A nanobody against a DUF86 domain-containing protein from Bacteroidales

Target, the DUF86 domain-containing protein: MRETAKDKGRLQHILSSIERVQEFTKGMSKEELVNDTLHLHATVYNVQIVGEAVYKLTKEFKESHTETPWRMIEKMRHILVHDYYQINLDILWIVINEDLPVLEEQIKKYISDFKE

Starting binder, a 126-residue nanobody (VHH): EVQLQASGGGLVQAGGSLRLSCAASGRTDSIYLMAWFRQAPGKEREFVTAIRWLKGRTSYTDSVKGRFTISRDNAKNTVYLEMNSLKPEDTAVYYCATSTELTDVIVDPASEYDYWGQGTQVTVSS

Predicted starting complex, target first:
Amino acid sequence: MRETAKDKGRLQHILSSIERVQEFTKGMSKEELVNDTLHLHATVYNVQIVGEAVYKLTKEFKESHTETPWRMIEKMRHILVHDYYQINLDILWIVINEDLPVLEEQIKKYISDFKE
Amino acid sequence: EVQLQASGGGLVQAGGSLRLSCAASGRTDSIYLMAWFRQAPGKEREFVTAIRWLKGRTSYTDSVKGRFTISRDNAKNTVYLEMNSLKPEDTAVYYCATSTELTDVIVDPASEYDYWGQGTQVTVSS
């Protein structure tokens, strides 16, 4: 299998991880998320998975889809390292509510561009 | 590494309009925020406006709200600043800047921006 043919599976993995973030935070305020360690950690884990999965997309795919800022999204792998022992909740909240929804729409479009 | 090129400055009478452009090149896939700052003679550089690259959410300093509009073209890696109803106090060198780090802050000290353009002079005569 060509490396670029594996990118569809990687995009599906990204989409699944975004959907989990949305599921885990549905109906929650920022304050509720902060105070719910289980949902907070599950959410952070999936945000990091989004970044890791984007990192694994081929260079060829990323270079042909320049509307998406791939290296910026790859930094989601490091969301826990802002301050030692602290999750940056303000950054996490913006990622959940602003960045991931836009990325989700882009990923859905890219998946649909692959032929069956 | 991102390189920024600001252009579109000039001399204009009070009440006039100008459009500034800031074109990004290099590692543009790392851009998170794009912003405009300005520096008048003898003053500190001050924040004017910013736009988040993915979502397009904007922020403006109070003195320019309703007069200035920031917009972006992600395909061209370019931001624009439409400046209307210009006043003599808008006279400054306008700098574009970018942040390539995840941040919760849209209105930032200049130190939060990693890469800067050379600036373009805007002069508003009375």
């Amino acid at each position: 299998m060509r490396e670029t043919a594996k990118d569809k599976g990687r995009l599906q993995h990204i989409l699944s991880s975004i959907e989990r973030v949305q599921e885990f935070t549905k109906g929650m305020s920022k304050e509720e998320l902060v105070n719910d360690t289980l949902h907070l950690h599950a959410t952070v884990y999936n945000v990091q998975i989004v970044g890791e999965a984007v990192y694994k997309l081929t260079k060829e795919f990323k270079e042909s889809h320049t509307e998406t800022p791939w290296r910026m999204i790859e930094k989601m792998r490091h969301i826990l390292v802002h301050d030692y022992y602290q999750i940056n909740l303000d950054i996490l909240w913006i990622v959940i509510n602003e960045d991931l929804p836009v990325l989700e729409e882009q990923i859905k479009k890219y998946i649909s561009d692959f032929k069956e | 590494e991102v390189q920024l090129q600001a252009s579109g400055g000039g001399l204009v009478q009070a009440g006039g309009s100008l459009r500034l452009s800031c074109a990004a090149s290099g590692r543009t896939d790392s851009i998170y925020l794009m912003a405009w700052f300005r520096q008048a003679p003898g003053k500190e550089r001050e924040f004017v406006t910013a736009i988040r690259w993915l979502k397009g959410r904007t922020s403006y300093t109070d003195s320019v709200k309703g007069r200035f509009t920031i917009s972006r073209d992600n395909a061209k890696n370019t931001v624009y600043l439409e400046m209307n109803s210009l006043k003599p106090e808008d006279t400054a060198v306008y700098y574009c800047a970018t942040s390539t780090e995840l941040t919760d802050v849209i209105v930032d000290p200049a130190s939060e921006y990693d890469y800067w353009g050379q600036g373009t002079q805007v002069t508003v005569s009375s």

The site was a largely helical surface of the target, with a loop at P69 along one edge. It combined basic residues (R71, K75), acidic residues (D90, E98, D99) and nonpolar ones (M72, M76, I91, V102). The starting binder met it with all three CDR loops: CDR1 lay near target R71 and M72, CDR2 near P69, E98 and D99, and CDR3 near K75, D90 and I91.

All structures and binding effects described here were computed, and none was measured. Each trial was compared with the parent sequence, meaning the best design up to that point. Edits always refer to the binder, and numbering runs sequentially along each chain rather than following an antibody scheme.

Trial 1. R27->Y/I31->F: a worse binder, by prediction. In the parent sequence, R27 of CDR1 lay against target R71 despite their shared positive charge, while binder I31 only grazed target P69 and M72. The doubly aromatic variant could not be placed reliably on the target, so its contacts were unknown. Removing an apparent repulsion had brought no net gain, although either edit could have caused the decline.

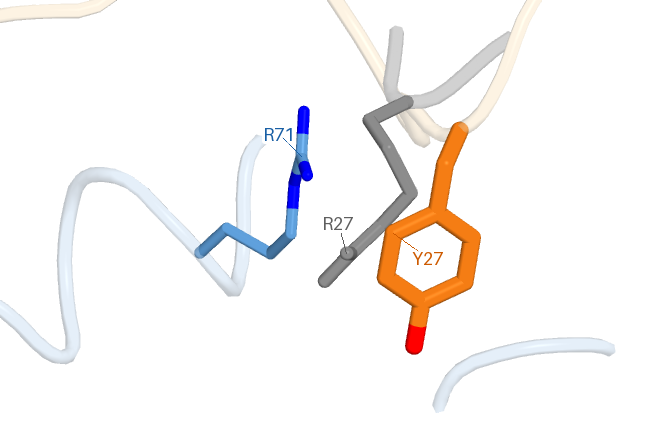
R27->Y beside target R71, with the old side chain in gray, the new one in orange and the target's residues in blue. In every panel, a dashed line is a polar contact in that particular model; the discussion ignores those that don't recur across predictions.

Trial 2. The predicted effect of R27->P/L102->D on affinity was strongly detrimental. Binder L102, in CDR3, had rested among target M72, K75, M76 and I91, and the variant had no dependable binding geometry. Aspartate would be costly to bury among these mostly nonpolar groups, even with a lysine nearby. Proline could also have distorted CDR1, and the two effects were not separable.

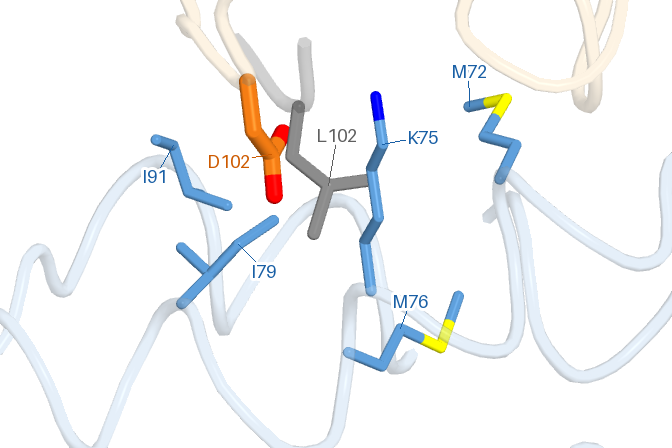
L102->D with target M72, K75, M76, I79 and I91.

Trial 3. I31->T pushed predicted binding downward. The isoleucine had made only marginal contact with target P69 and M72, yet this single edit left the arrangement of the complex uncertain. So little contact hardly explained the loss. One possibility was that a nonpolar side chain here supported the shape of CDR1 better than the smaller, more polar threonine.

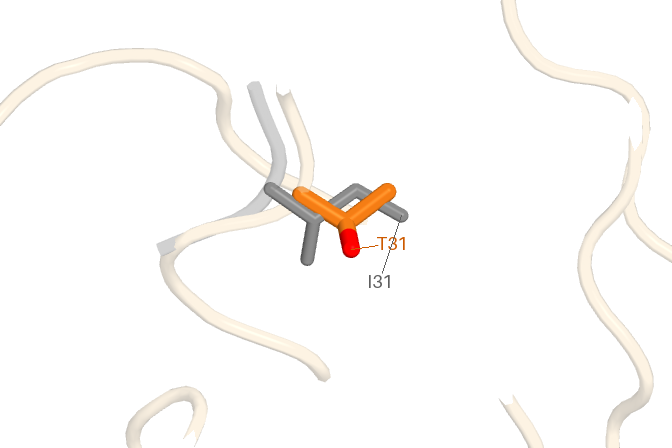
I31->T, with no target residue near enough to be drawn.

Trial 4. With S30->M/R57->Y, the binder was expected to bind much less tightly. Binder S30 had sat at the fringe of target R71 and M72, whereas R57 in CDR2 had lain along target E98 and formed a salt bridge with it. No trustworthy complex emerged. Tyrosine could not replace the charge pairing, which was a plausible cause, but the longer methionine might also have crowded CDR1.

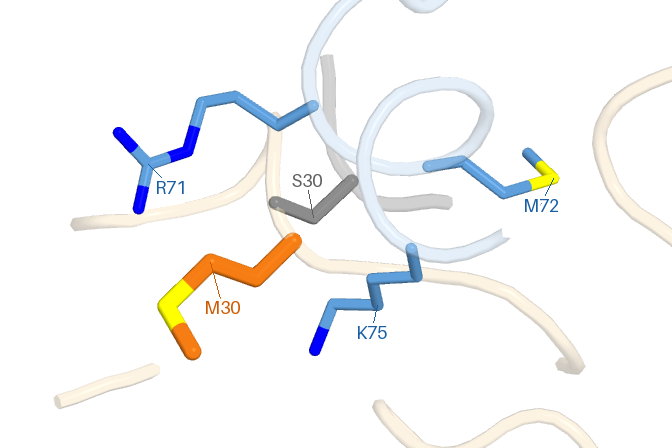
S30->M with target R71, M72 and K75.

Trial 5. S30->H/D104->N: a far worse binder in the calculation. Binder D104, in CDR3, had touched target D90, placing two negative charges close together. Asparagine should have relieved that repulsion with little change in size, but the variant found no convincing position on the target. Either the aspartate had a role that its contacts did not reveal, or histidine was poorly tolerated at binder position 30.

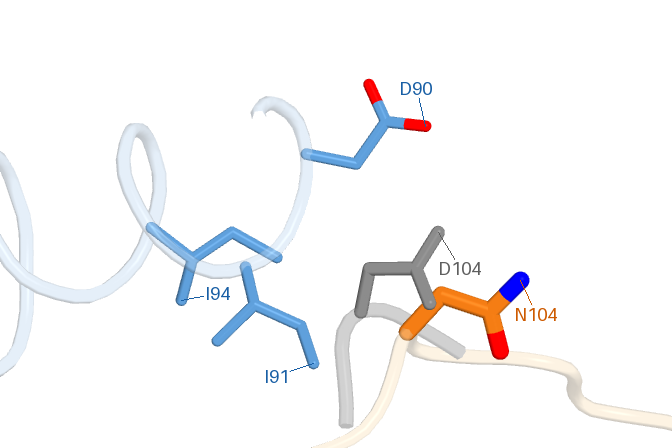
D104->N, laid onto the earlier design's pose, with target D90, I91 and I94.

Trial 6. The computed effect of I31->L/L102->Y on affinity was beneficial, and both edits were carried forward. Binder L31 remained as peripheral as the isoleucine had been. Binder Y102 kept the leucine's contacts with target M72, K75 and I91 and reached I79 and V95, though it no longer met M76 in this model. Elsewhere, binder Y32 lost its hydrogen bond to target D99. Fuller coverage of the nonpolar patch by the aromatic ring was the likeliest source of the gain, although that edit was not tested alone.

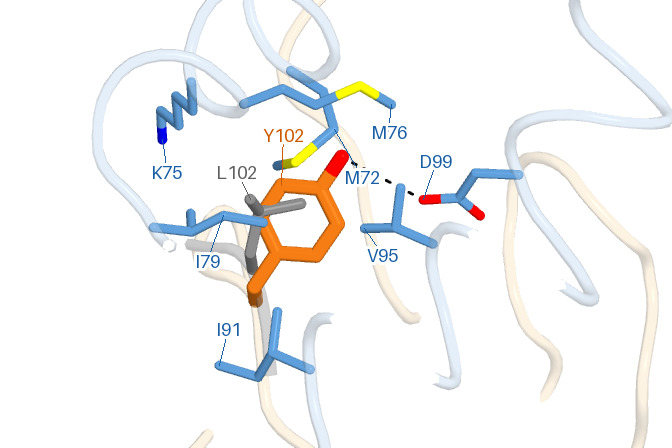
L102->Y with target M72, K75, M76, I79, I91, V95 and D99.

Trial 7. K55->V moved predicted binding upward and joined the parent sequence. The lysine, in CDR2, had touched target E98 without forming a salt bridge. Valine preserved that contact and added target D99 and V102. The improvement belonged to this one edit, and it suggested that a compact nonpolar group fitted here better than a flexible cation, despite the acidic neighbors.

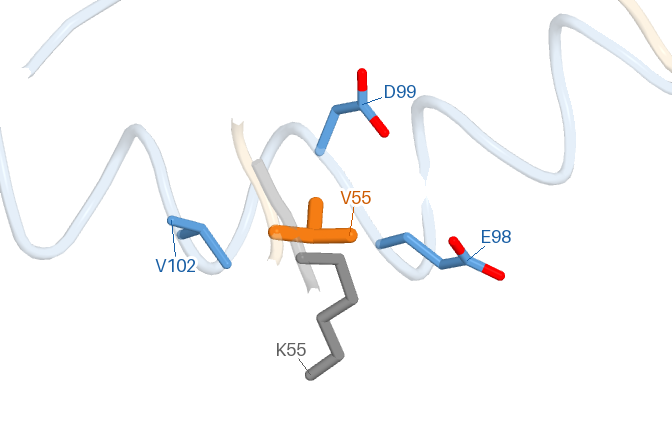
K55->V with target E98, D99 and V102.

Trial 8. With Y32->H/T103->I, the binder was expected to bind less tightly. Binder H32 rested on target M72, as the tyrosine had. Binder T103 had brushed target I91 and I94, but the more hydrophobic isoleucine made no persistent contact at all. Next to it, binder Y102 lost its packing against target K75 and traded a hydrogen bond to the M72 backbone for one to target D99. The edits may therefore have unsettled a neighbor's fit while adding nothing of their own.

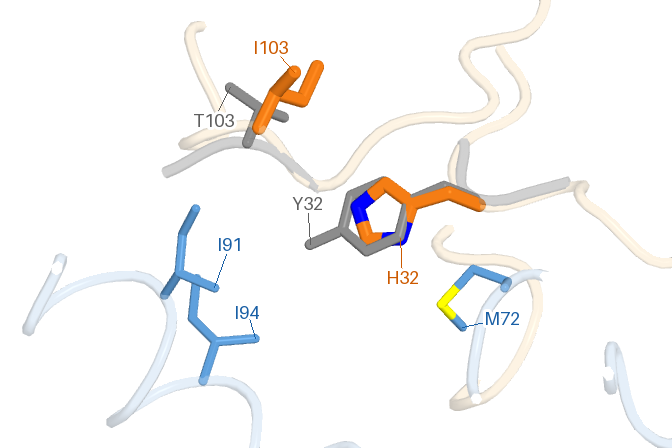
Y32->H/T103->I with target M72, I91 and I94.

Trial 9. S30->N/Y102->E: a much poorer binder, as modelled. In the parent sequence, binder Y102 lay among target M72, K75, M76, I79, I91 and V95 and hydrogen-bonded to the M72 backbone, while binder S30 was marginal. The variant could not be positioned with any certainty. As in trial 2, an acid had been introduced at a largely nonpolar patch, probably at a high cost in lost hydration. A contribution from the asparagine could not be excluded.

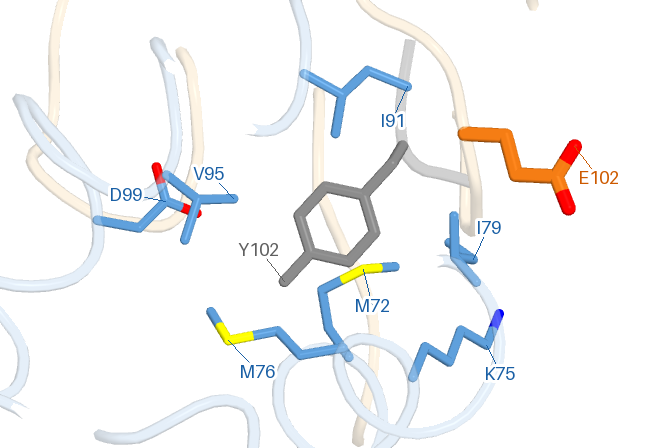
Y102->E, laid onto the earlier design's pose, with target M72, K75, M76, I79, I91, V95 and D99.

Trial 10. The effect of L54->Y/E112->L on computed affinity was favorable, and the pair was retained. In CDR2, binder L54 had contacted target P69, D99 and V102. Tyrosine kept all three, extended to target I73, L103 and Q106, and formed hydrogen bonds to Q106 and the L103 backbone. Binder position 112, in CDR3, stayed clear of the target before and after. Meanwhile, binder W53 lost contact with target P69, and binder Y102 switched its hydrogen bond from target M72 to D99. The contacts pointed to Y54, whose ring and hydroxyl both found partners, though an indirect benefit from L112 remained possible.

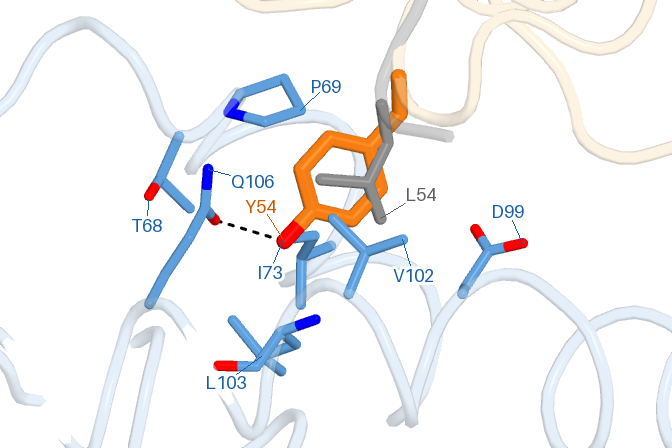
L54->Y with target T68, P69, I73, D99, V102, L103 and Q106.

Trial 11. Y54->W/Y102->F drove predicted binding sharply downward. Binder W54 touched the same target residues as the tyrosine but made neither of its hydrogen bonds. Binder F102 kept most of the packing, while losing target I79 and D99, including the hydrogen bond to the latter. Aromatic bulk alone thus appeared insufficient. At least one of the two hydroxyls probably mattered, although the larger shape of tryptophan could also have been at fault.

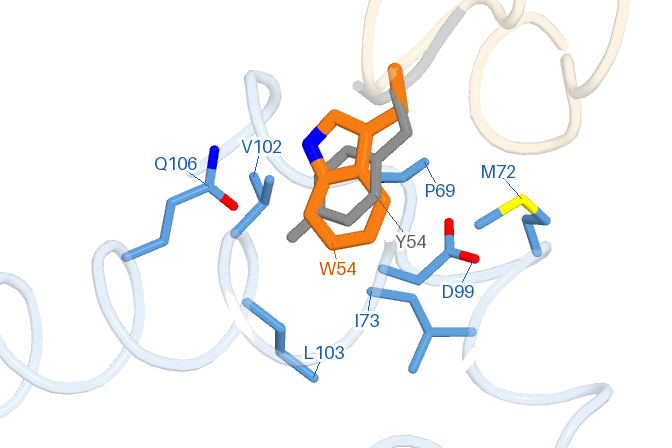
Y54->W with target P69, M72, I73, D99, V102, L103 and Q106.

Trial 12. With T103->I/D104->S, binding was expected to be much weaker. Serine removed the like-charge pairing with target D90 but only skimmed D90 and I91, and binder I103 scarcely reached target I91. Two hydrogen bonds also disappeared: one between the backbones of binder D29 and target R71, and one from binder Y102 to target D99. These distant losses suggested that the binder had shifted on the site, outweighing any electrostatic relief.

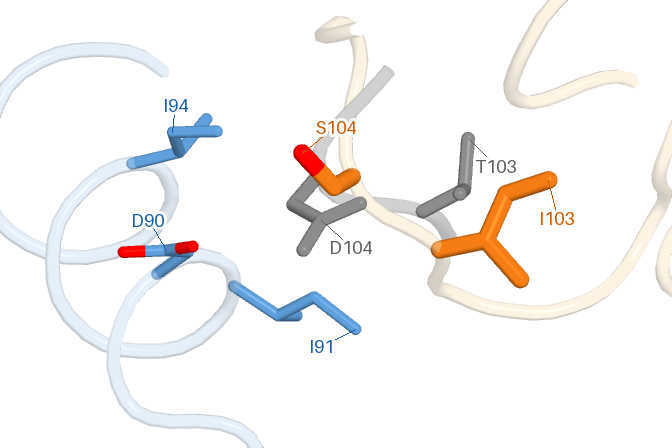
T103->I/D104->S with target D90, I91 and I94.

Trial 13. R52->H/I106->L: a considerably worse binder, by prediction. Binder R52, in CDR2, had formed salt bridges with both target E98 and D99. Histidine, shorter and mostly neutral, managed only contact with E98 and a hydrogen bond to D99. In CDR3, binder L106 grazed target I87, where the isoleucine had had no regular partner. The backbone bond from binder D29 to target R71 was lost, and binder Y102 turned its hydrogen bond from target D99 to M72. Loss of the double charge pairing was the most direct explanation.

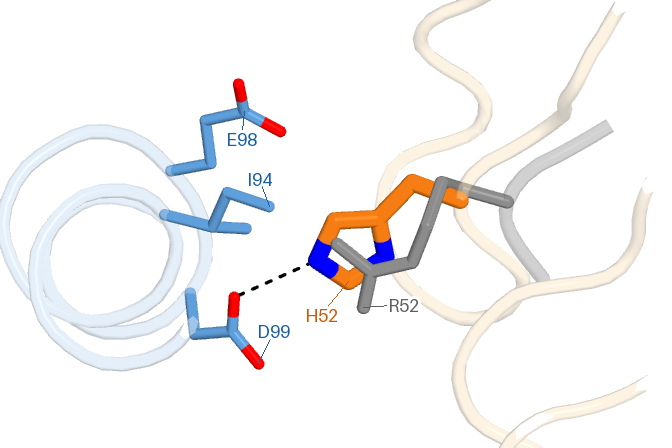
R52->H with target I94, E98 and D99.

Trial 14. The modelled effect of S99->T/I106->N on affinity was beneficial, and both edits entered the parent sequence. Neither CDR3 position had lasting contact with the target, before or after. Nearby, binder V105 came to rest on target I94, while binder Y102 lost contact with target M76 and moved its hydrogen bond from target D99 back to the M72 backbone. A small adjustment of the loop may have been responsible, but the contacts did not clearly account for the gain.

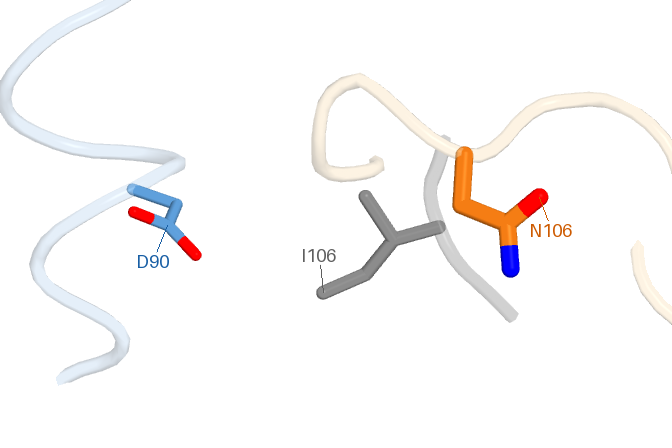
I106->N with target D90.

Trial 15. R52->N/E101->D sent predicted binding steeply downward. Binder N52 hydrogen-bonded to target E98 and D99 but could not form the arginine's salt bridges. In CDR3, binder E101 had paired with target K75, and aspartate, one methylene shorter, made no stable contact. Binder Y32 gained contacts with target I91 and D99, including a hydrogen bond, while binder D29 lost its backbone bond to target M72 and binder V55 left target D99. The new interactions apparently did not compensate for charge pairs lost in two loops.

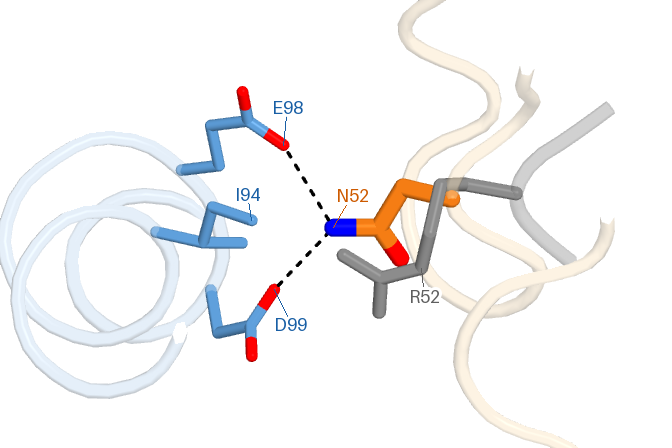
R52->N with target I94, E98 and D99.

Trial 16. With R52->L/T103->S, the binder was expected to bind far less tightly, and no credible complex was obtained. Leucine could offer target E98 and D99 neither charge nor hydrogen bonds, while serine trimmed a side chain that had only lightly touched target I91 and I94. Every replacement of binder R52 had now accompanied a large decline. This implicated the arginine, although each trial had included a second edit.

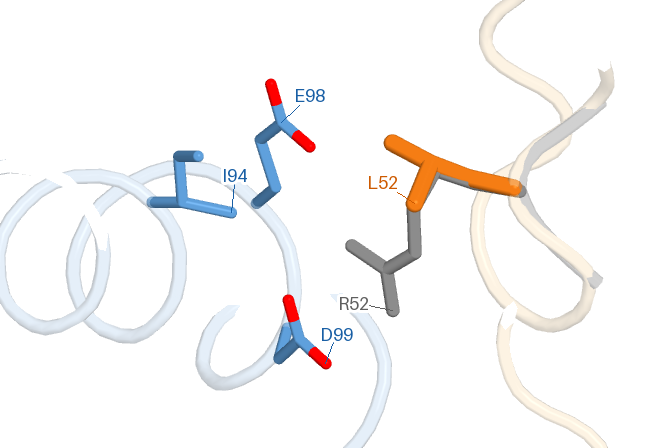
R52->L, laid onto the earlier design's pose, with target I94, E98 and D99.

The best design overall was that of trial 14, carrying I31->L/L54->Y/K55->V/S99->T/L102->Y/I106->N/E112->L. It was predicted to bind far better than the starting nanobody, and its interface was modelled with confidence.

Final binder: EVQLQASGGGLVQAGGSLRLSCAASGRTDSLYLMAWFRQAPGKEREFVTAIRWYVGRTSYTDSVKGRFTISRDNAKNTVYLEMNSLKPEDTAVYYCATTTEYTDVNVDPASLYDYWGQGTQVTVSS

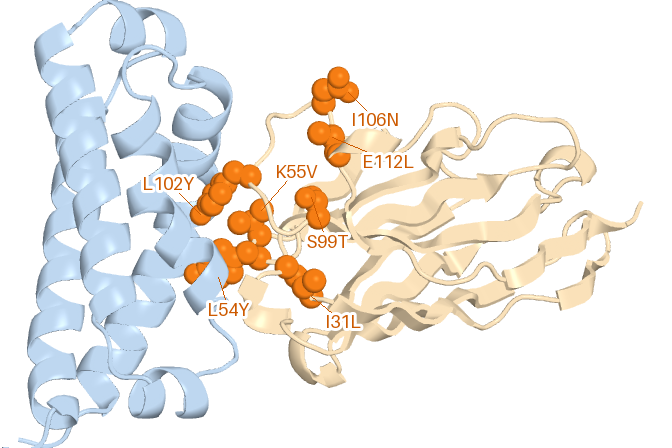
The whole final complex, with the target in pale blue, the binder in pale orange and the side chains that differ from the start as orange spheres.

The predictions favored a binder with two tyrosines, each combining packing with hydrogen bonding. Binder Y54 covered target P69, I73 and V102 and bonded to L103 and Q106. Binder Y102 occupied the patch around target M72, I79, I91 and V95, with a hydrogen bond to the M72 backbone or to D99. Around them, the models favored long charged side chains: binder R52 for target E98 and D99, binder R57 for E98, and binder E101 for K75. A compact valine suited binder position 55, and leucine or isoleucine suited position 31. Backbone hydrogen bonds from binder D29 to target R71 and M72, and from binder T100 to target K75, completed the interface.

The predictions argued against acids at binder position 102, exchanging both tyrosines for other aromatics, shortening or neutralizing the salt-bridging residues, and placing threonine at position 31. Variants that altered binder S30 or T103, or removed the apparent charge conflicts at binder R27 or D104, also fared worse. Because those edits always came in pairs, the evidence for leaving these four residues alone was suggestive rather than conclusive.